A leucine on a loop of the target, a PorT family protein from Bacteroidota, reaches into the framework of the nanobody designed against it. Beside it lie strands rich in aromatic side chains.

Target sequence: MSYFKILSLLGFLFTATFPAIGQEKADDSRNKIQFGLKAGLNYSNVYNRKGEAFKPMAKPGFVGGGFVSIPLTTHMGAQIELLYSQKGFSATGIILGEPYDFKRTSSYIDLPLLFAFKPSTLLTLLGGPQYSYLVRQKDVFATAGSSIEQEQEFLKDDERVHTFCFVLGADVNLKNFIVSGRAGWDLLDNSKNEVTATPKYKNAWIQMTLGYRFYQ

Starting binder: QVQLQESGGGLVQAGGSLRLSCAASGNIFSTPIMGWYRQAPGKERELVASINSGGRTNYADSVKGRFTISRDNAKNTVYLQMNSLKPEDTAVYYCAAAVFPRNDGGRTPYPFALYWGQGTQVTVSS

Co-folded model of the target and the binder:
């Protein structure tokens, strides 16, 4: 199935899900404080690269954590999330006649502070800034029958540990279950110093999660 | 900061043998792949042999059966045993390595880079 056929099908499904307007107000979940858990996958890569040349490819990573949704009106609110989120990239190629795979996994604690617009009980649109704290970074280099891993030591101060991002997305609310899509990107480079040998880049990711909310 | 130092080149009669060595030094975490290229006058640089950290080897067709590559992972050193040398083997031999530098020296290993030695001349007289 071609990418165009897949994208067309997704677009059609999106347009077919808009609900009718005019629902009753009693027990409207949008007017209640809600909290829950969510877990899923990032599909991450890097952009705005400076320094040594390479061809990055997107890689999957895990994401999970909790959230609190705070109503301001029936149609508007705020959502605070606390997530463990794996980002990074991969690369492949041939070096010295040997095919290789490279993966960098950068694991963050993400703290999104999101504005929420709720046109119905089904759909929530979210966007806002995110603070991210780099917890670990692991590089894996693999060739046929050989794999080498190196975990980064942040005490050497080349990596930006505290960073800021922007996030946009949508939630589809199915009673207690939530299907979420997000797109996020770093606003600051991965390096805080002018070290020319350290590649400079920013993370960008697409995120899909499944969540469960606990209601009152 | 990573350096590759070759040794063992020189002049040898056809049918003779030489053993090249190349040690990688500096801020090194690992050397997943090491190997040798050569460049004869007026020709392009060509891969001669390579060896990964697990011991898997790759040889150019022109040297199979005559050359043997080996490595000592603890010393980050690669060796090229060249037997039955021919005048056509005359070239500058360059050590090459894919290196993950140790990140405790203020650098992160990314991307790993191919490092080159300065080259050592091998001359095979007829």
């Amino acid at each position: 199935m071609s990418y165009f056929k897949i994208l067309s099908l997704l677009g059609f499904l999106f347009t077919a899900t808009f609900p009718a307007i005019g629902q009753e107000k009693a027990d409207d979940s949008r007017n209640k404080i809600q909290f829950g858990l969510k877990a899923g996958l990032n599909y991450s890569n890097v952009y705005n690269r400076k320094g040594e040349a390479f061809k990055p490819m997107a890689k999957p990573g895990f994401v999970g954590g909790g959230f609190v949704s705070i109503p301001l009106t029936t149609h508007m609110g705020a959502q605070i999330e606390l997530l463990y989120s794996q980002k990074g990239f991969s690369a492949t190629g041939i070096i010295l006649g040997e095919p290789y795979d490279f993966k960098r996994t950068s694991s963050y604690i993400d703290l999104p502070l999101l504005f929420a617009f709720k046109p119905s009980t089904l759909l929530t649109l979210l966007g806002g800034p995110q603070y991210s704290y780099l917890v670990r970074q692991k590089d894996v280099f693999a060739t046929a029958g050989s794999s080498i891993e190196q975990e980064q030591e942040f005490l050497k101060d080349d990596e930006r540990v505290h960073t800021f991002c922007f996030v946009l997305g949508a939630d589809v609310n199915l009673k207690n279950f939530i299907v979420s899509g997000r797109a996020g990107w770093d606003l600051l480079d991965n390096s805080k110093n002018e070290v020319t040998a350290t590649p400079k880049y920013k993370n960008a990711w697409i995120q899909m999660t499944l969540g469960y909310r606990f209601y009152q | 900061q990573v350096q590759l130092q070759e040794s063992g080149g020189g002049l040898v009669q056809a049918g003779g043998s030489l053993r090249l060595s190349c040690a990688a030094s500096g801020n090194i975490f690992s050397t997943p792949i090491m190997g040798w290229y050569r460049q004869a006058p007026g020709k392009e640089r060509e891969l001669v042999a390579s060896i990964n950290s697990g011991g898997r080897t790759n040889y150019a067709d022109s040297v199979k059966g005559r050359f043997t590559i080996s490595r000592d992972n603890a010393k980050n050193t690669v060796y090229l045993q060249m037997n039955s040398l021919k005048p056509e083997d005359t070239a500058v031999y360059y050590c090459a390595a894919a290196v993950f530098p140790r990140n405790d020296g203020g650098r992160t290993p990314y991307p790993f880079a191919l490092y080159w030695g300065q080259g050592t001349q091998v001359t095979v007289s007829s």

All structures here, and all verdicts on binding, are computed rather than measured. Numbering runs sequentially along each chain, without an antibody scheme.

That leucine, target L96, starts among binder I33, Y37, L47, S50 and L114. The binder's CDR1 loop lies against target F141 and I148, CDR2 supplies hydrogen bonds and a salt bridge, and the long CDR3 stretches from the strands to neighbouring loops.

## Round 1: Recasting CDR3

Problem: Should F100M/D104Y/G106P be avoided?

Solution: No, it boosts predicted binding and becomes the running best. Binder M100 keeps the phenylalanine's contacts with target F141 and I148, trading F102 for Q150. Where binder D104 had no stable partner, tyrosine hydrogen-bonds to target D139 and meets Q150 and Q152. Binder G106 only grazed target D158, while proline rests against it and L134, F154 and R160. More buried surface and a stiffer loop may both help, but the pose shifts, and no single substitution can take the credit.

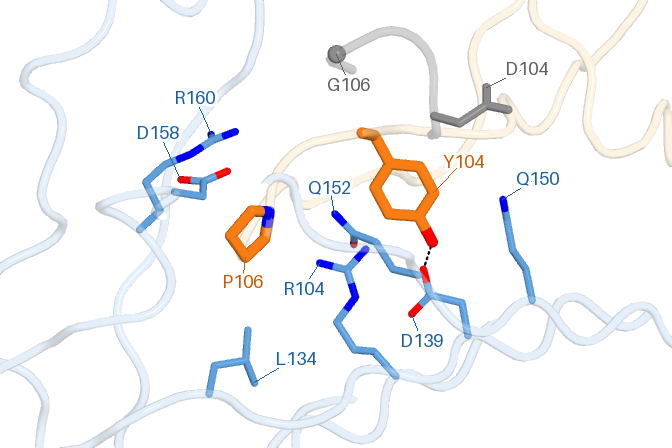
G106P and D104Y near target D139, Q152 and D158, with the old binder laid onto the new pose, old side chains gray, new ones orange and target residues blue. Dashes in these pictures mark polar contacts in a single prediction; a bond that most other predictions lack is treated as absent in the text.

## Round 2: Arginine to serine

Problem: Frankly, is R107S bad news for binding?

Solution: No, good news: modelled binding rises, and serine is carried forward. Binder R107 formed a salt bridge with target D186, hydrogen-bonded to the L188 backbone and leaned on Y201. Serine has no lasting contact. Elsewhere, however, binder L47 and S50 recover the packing on target L96 that they lost in round 1. Perhaps accommodating the long arginine pulled the binder away from a better fit.

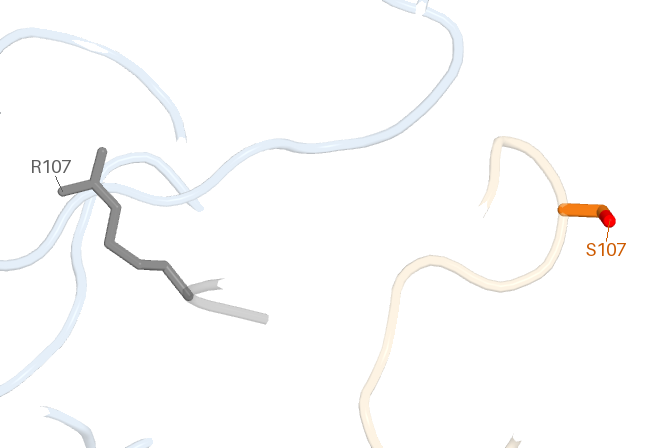
R107S, with the old binder laid onto the new pose and no target residue near enough to draw.

## Round 3: A charge in CDR1

Problem: Would S30K likely compromise the binder's hold?

Solution: Yes, a weaker hold is predicted, so serine stays. Either residue touches target I148, while binder N58 moves its hydrogen bond from target E98 to the G97 backbone. A charge may sit poorly beside hydrophobic isoleucine, though the contacts do not settle the cause.

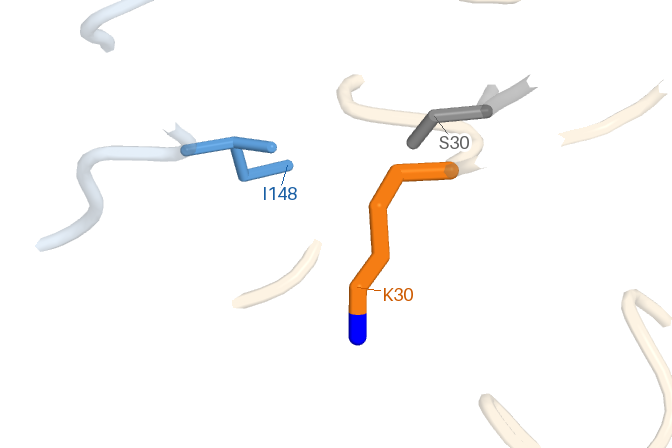
S30K beside target I148.

## Round 4: Facing the strands

Problem: Might P32L/M100F/R102N be expected to bind more poorly?

Solution: Yes, far poorer binding is expected, and the running best stands. Binder L32 touches target F141 and I148 as proline did, binder F100 adds target D139 and Q150, and binder N102 loses the arginine's faint contacts. The pose moves, and binder F29, S30 and I33 each give up some packing. Extra bulk against the strands may displace CDR1, but the substitutions cannot be judged separately.

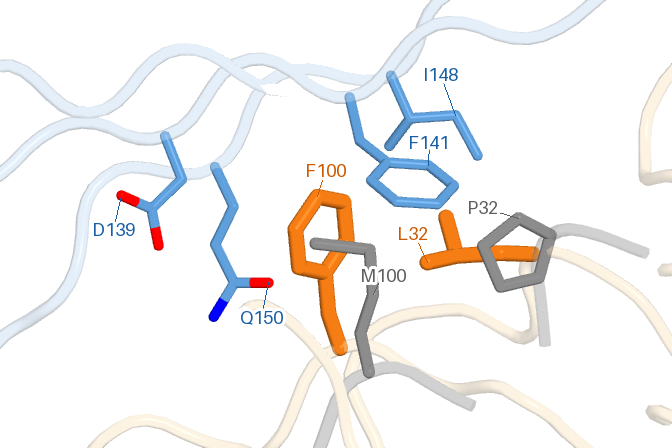
M100F and P32L with target D139, F141, I148 and Q150.

## Round 5: The CDR3 backbone

Problem: How would you characterise the impact of G105D/P111G on the bound state?

Solution: The modelled bound state is stabilised, and both substitutions join the running best. Binder D105 loses the glycine's light touch on target T198. Binder P111 lay against target F54 and F102, whereas glycine merely brushes F102, R104 and D139. The gains come nearby: binder M100 reaches target D139, binder Y104 meets target D158, and the binder R102 backbone hydrogen-bonds to target Q150. The pair plausibly lets CDR3 settle more comfortably.

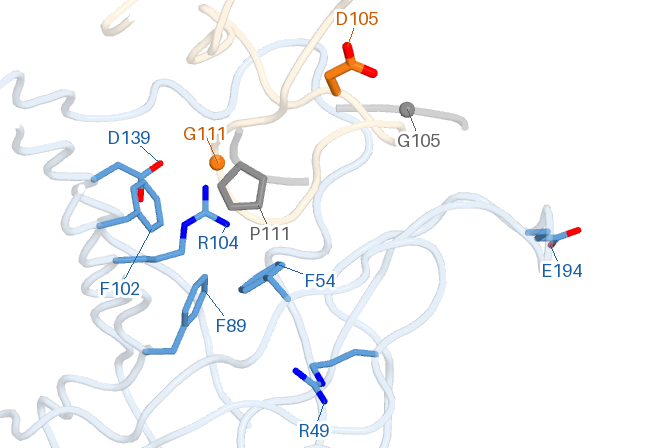
P111G and G105D with target residues including F54, F102, R104 and D139.

## Round 6: Proline to leucine

Problem: What is the predicted effect of P109L on binding?

Solution: Negative, and strongly so; proline stays. Binder P109 rests on target P199, and its backbone hydrogen-bonds to target R104. The leucine variant cannot be placed reliably, so its contacts are unknown. Proline's ring may maintain a turn that CDR3 depends on.

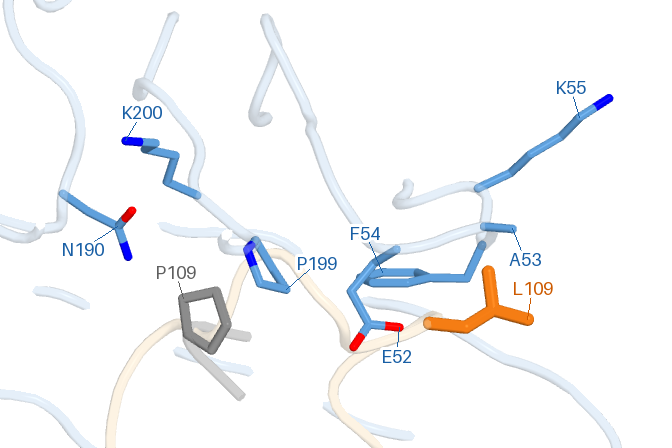
P109L laid onto the earlier design's pose, near target F54, P199 and K200.

## Round 7: Methionine to tyrosine

Problem: Should M34Y be avoided?

Solution: Yes, predicted binding drops sharply, and methionine remains. Both residues only skim target L96, yet the pose changes. Binder A98 and L114 gain contact with that leucine, while binder F29 and S30 leave the target strand spanning I148 to Q150. This position usually points into a nanobody's core, so a bulky ring may distort CDR1 from beneath.

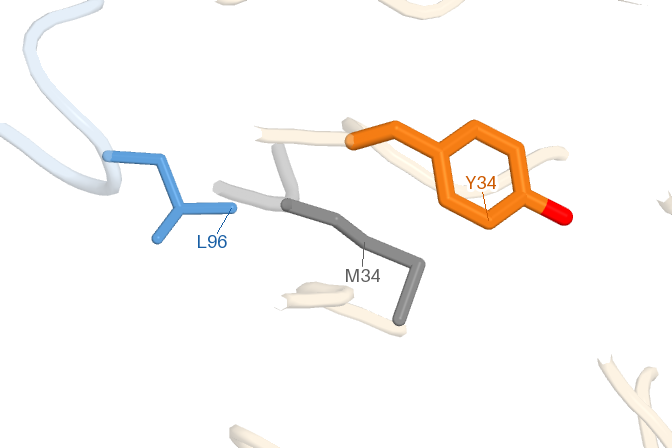
M34Y with target L96.

## Round 8: Serine to glycine

Problem: Is S107G bad news for binding?

Solution: No, the prediction is roughly neutral, and the running best keeps serine. Binder S107 only grazes target T198 and P199, and glycine finds no steady partner. Apparently there is little to lose between these small residues.

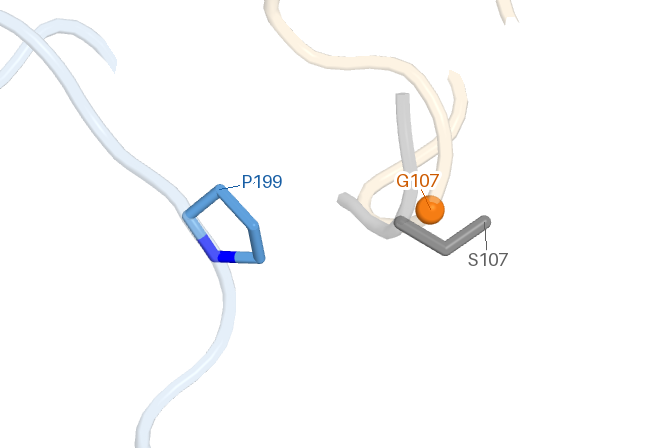
S107G with target P199.

## Round 9: A larger ring

Problem: Would Y104W likely loosen the binder's hold?

Solution: Unlikely; the computed hold is about the same, and tyrosine is retained. Binder Y104 now lies along target D158, E159 and S191, hydrogen-bonding to S191. Tryptophan covers the same patch, adds target N190 and bonds to E159 instead. Either ring offers a flat face and a hydrogen-bond donor, which may explain the tie.

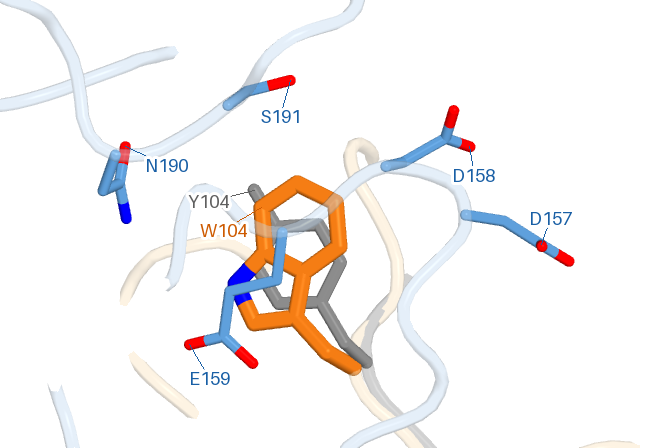
Y104W among target D157, D158, E159, N190 and S191.

## Round 10: A methyl and a hydroxyl

Problem: Might G35A/Y104F be expected to bind more poorly?

Solution: Yes, much poorer binding is expected, and neither substitution is kept. Binder A35 presses on target L96, which glycine hardly reached. Binder F104, lacking the hydroxyl, loses the bond to target S191 and moves to Q152 and T198. The pose shifts, and binder F29 and S30 again lose their strand contacts. Crowding, the missing hydroxyl or both could be responsible.

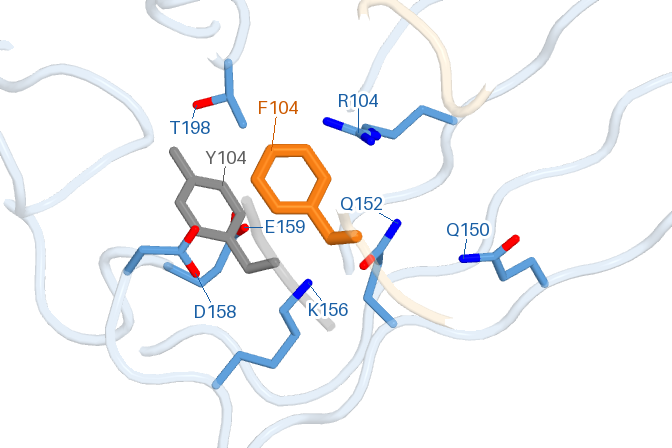
Y104F with target residues including Q152, D158, E159 and T198.

## Round 11: Larger residues in CDR1

Problem: What does S30L/P32W do to the bound state?

Solution: It is predicted to be greatly destabilised, so the running best stands. Binder L30 keeps the serine's contact with target I148. Binder W32 extends beyond the proline's partners to target I95, Y100 and T143. But the binder repositions, its F29 losing target E149 and Q150 and its I33 losing target I95. The added bulk seems to cost the neighbours their fit.

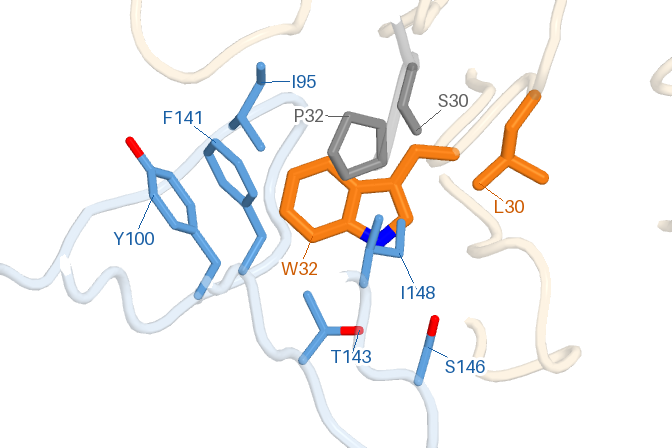
P32W and S30L with target I95, Y100, F141, T143 and I148.

## Round 12: Shorter side chains in CDR3

Problem: How does R102K/F112V affect predicted binding?

Solution: Negatively, so both are dropped. Binder K102 loses the backbone hydrogen bond to target Q150. Binder F112 nestles among target I95, Y100, F102 and F141; valine gains F54 but loses I95 and Y100. It probably underfills this hydrophobic patch, although the lost bond may also matter.

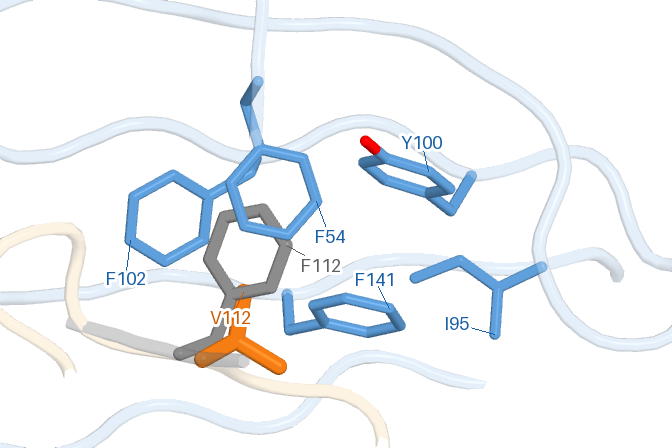
F112V with target F54, I95, Y100, F102 and F141.

## Round 13: Aromatic positions

Problem: Should F29Y/Y104F/F112K be avoided?

Solution: Yes, computed binding falls steeply, and none is adopted. Binder Y29 stays on the target strand, adding I148 and a hydrogen bond to the E149 backbone. Binder F104 retains only target D158. Binder K112 abandons the hydrophobic patch and scarcely reaches target E52, while binder P109 loses its contacts. The cost of burying lysine's charge is a plausible cause, but it is not isolated here.

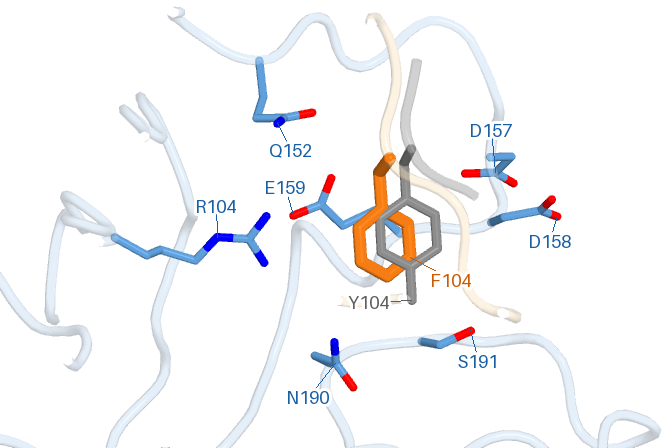
Y104F with target residues including D158, E159 and S191.

## Round 14: Across CDR1 and CDR3

Problem: Is I33Y/A98R/P109T bad news for binding?

Solution: Yes, predicted binding suffers badly, and the running best is unchanged. Binder I33 contacts target I95, L96, E98, F141 and T143, binder A98 sits against target I95, and binder P109 meets target R104 and P199. The variant has no trustworthy placement to compare. Crowding around target I95 is possible, and round 6 suggests that losing the proline could suffice.

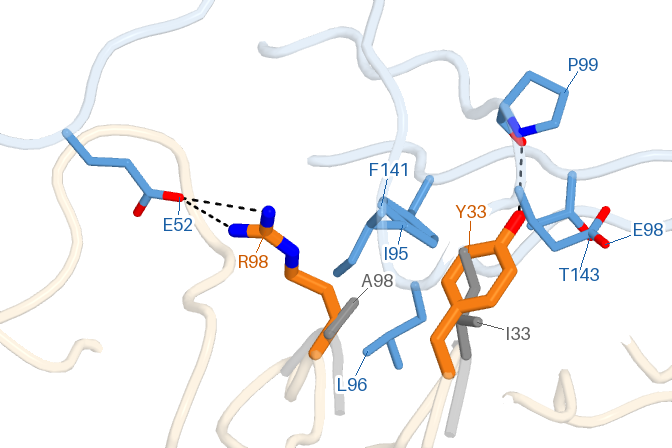
I33Y and A98R with target residues including I95, L96, E98 and F141.

## What the target wants

The best design overall comes from round 5. It carries F100M/D104Y/G105D/G106P/R107S/P111G, has a confidently modelled interface and is predicted to bind far better than the start.

Final binder: QVQLQESGGGLVQAGGSLRLSCAASGNIFSTPIMGWYRQAPGKERELVASINSGGRTNYADSVKGRFTISRDNAKNTVYLQMNSLKPEDTAVYYCAAAVMPRNYDPSTPYGFALYWGQGTQVTVSS

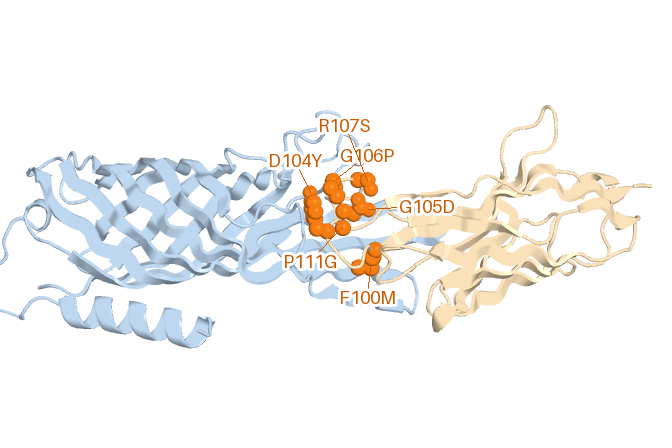
The whole final complex, target pale blue and binder pale orange, with side chains that differ from the start as orange spheres.

The predictions favor a binder that surrounds target L96 with hydrophobic I33, Y37 and L47, and sets F112 into the aromatic patch beside it. Polar binder residues N52, S53 and R56 bond to target E98, T143 and S146, though they are never varied. In CDR3, the favored designs have methionine at 100, an aromatic hydrogen-bond donor at 104, a small residue at 107 and proline at 109.

The clearest things to avoid in the binder are lysine at 30, tyrosine at 34 and leucine at 109. Combined substitutions also caution against extra bulk at 32, phenylalanine at 104 and a small or charged residue at 112. New contacts tend not to improve predicted binding when they come at the expense of CDR1's fit along the target strands.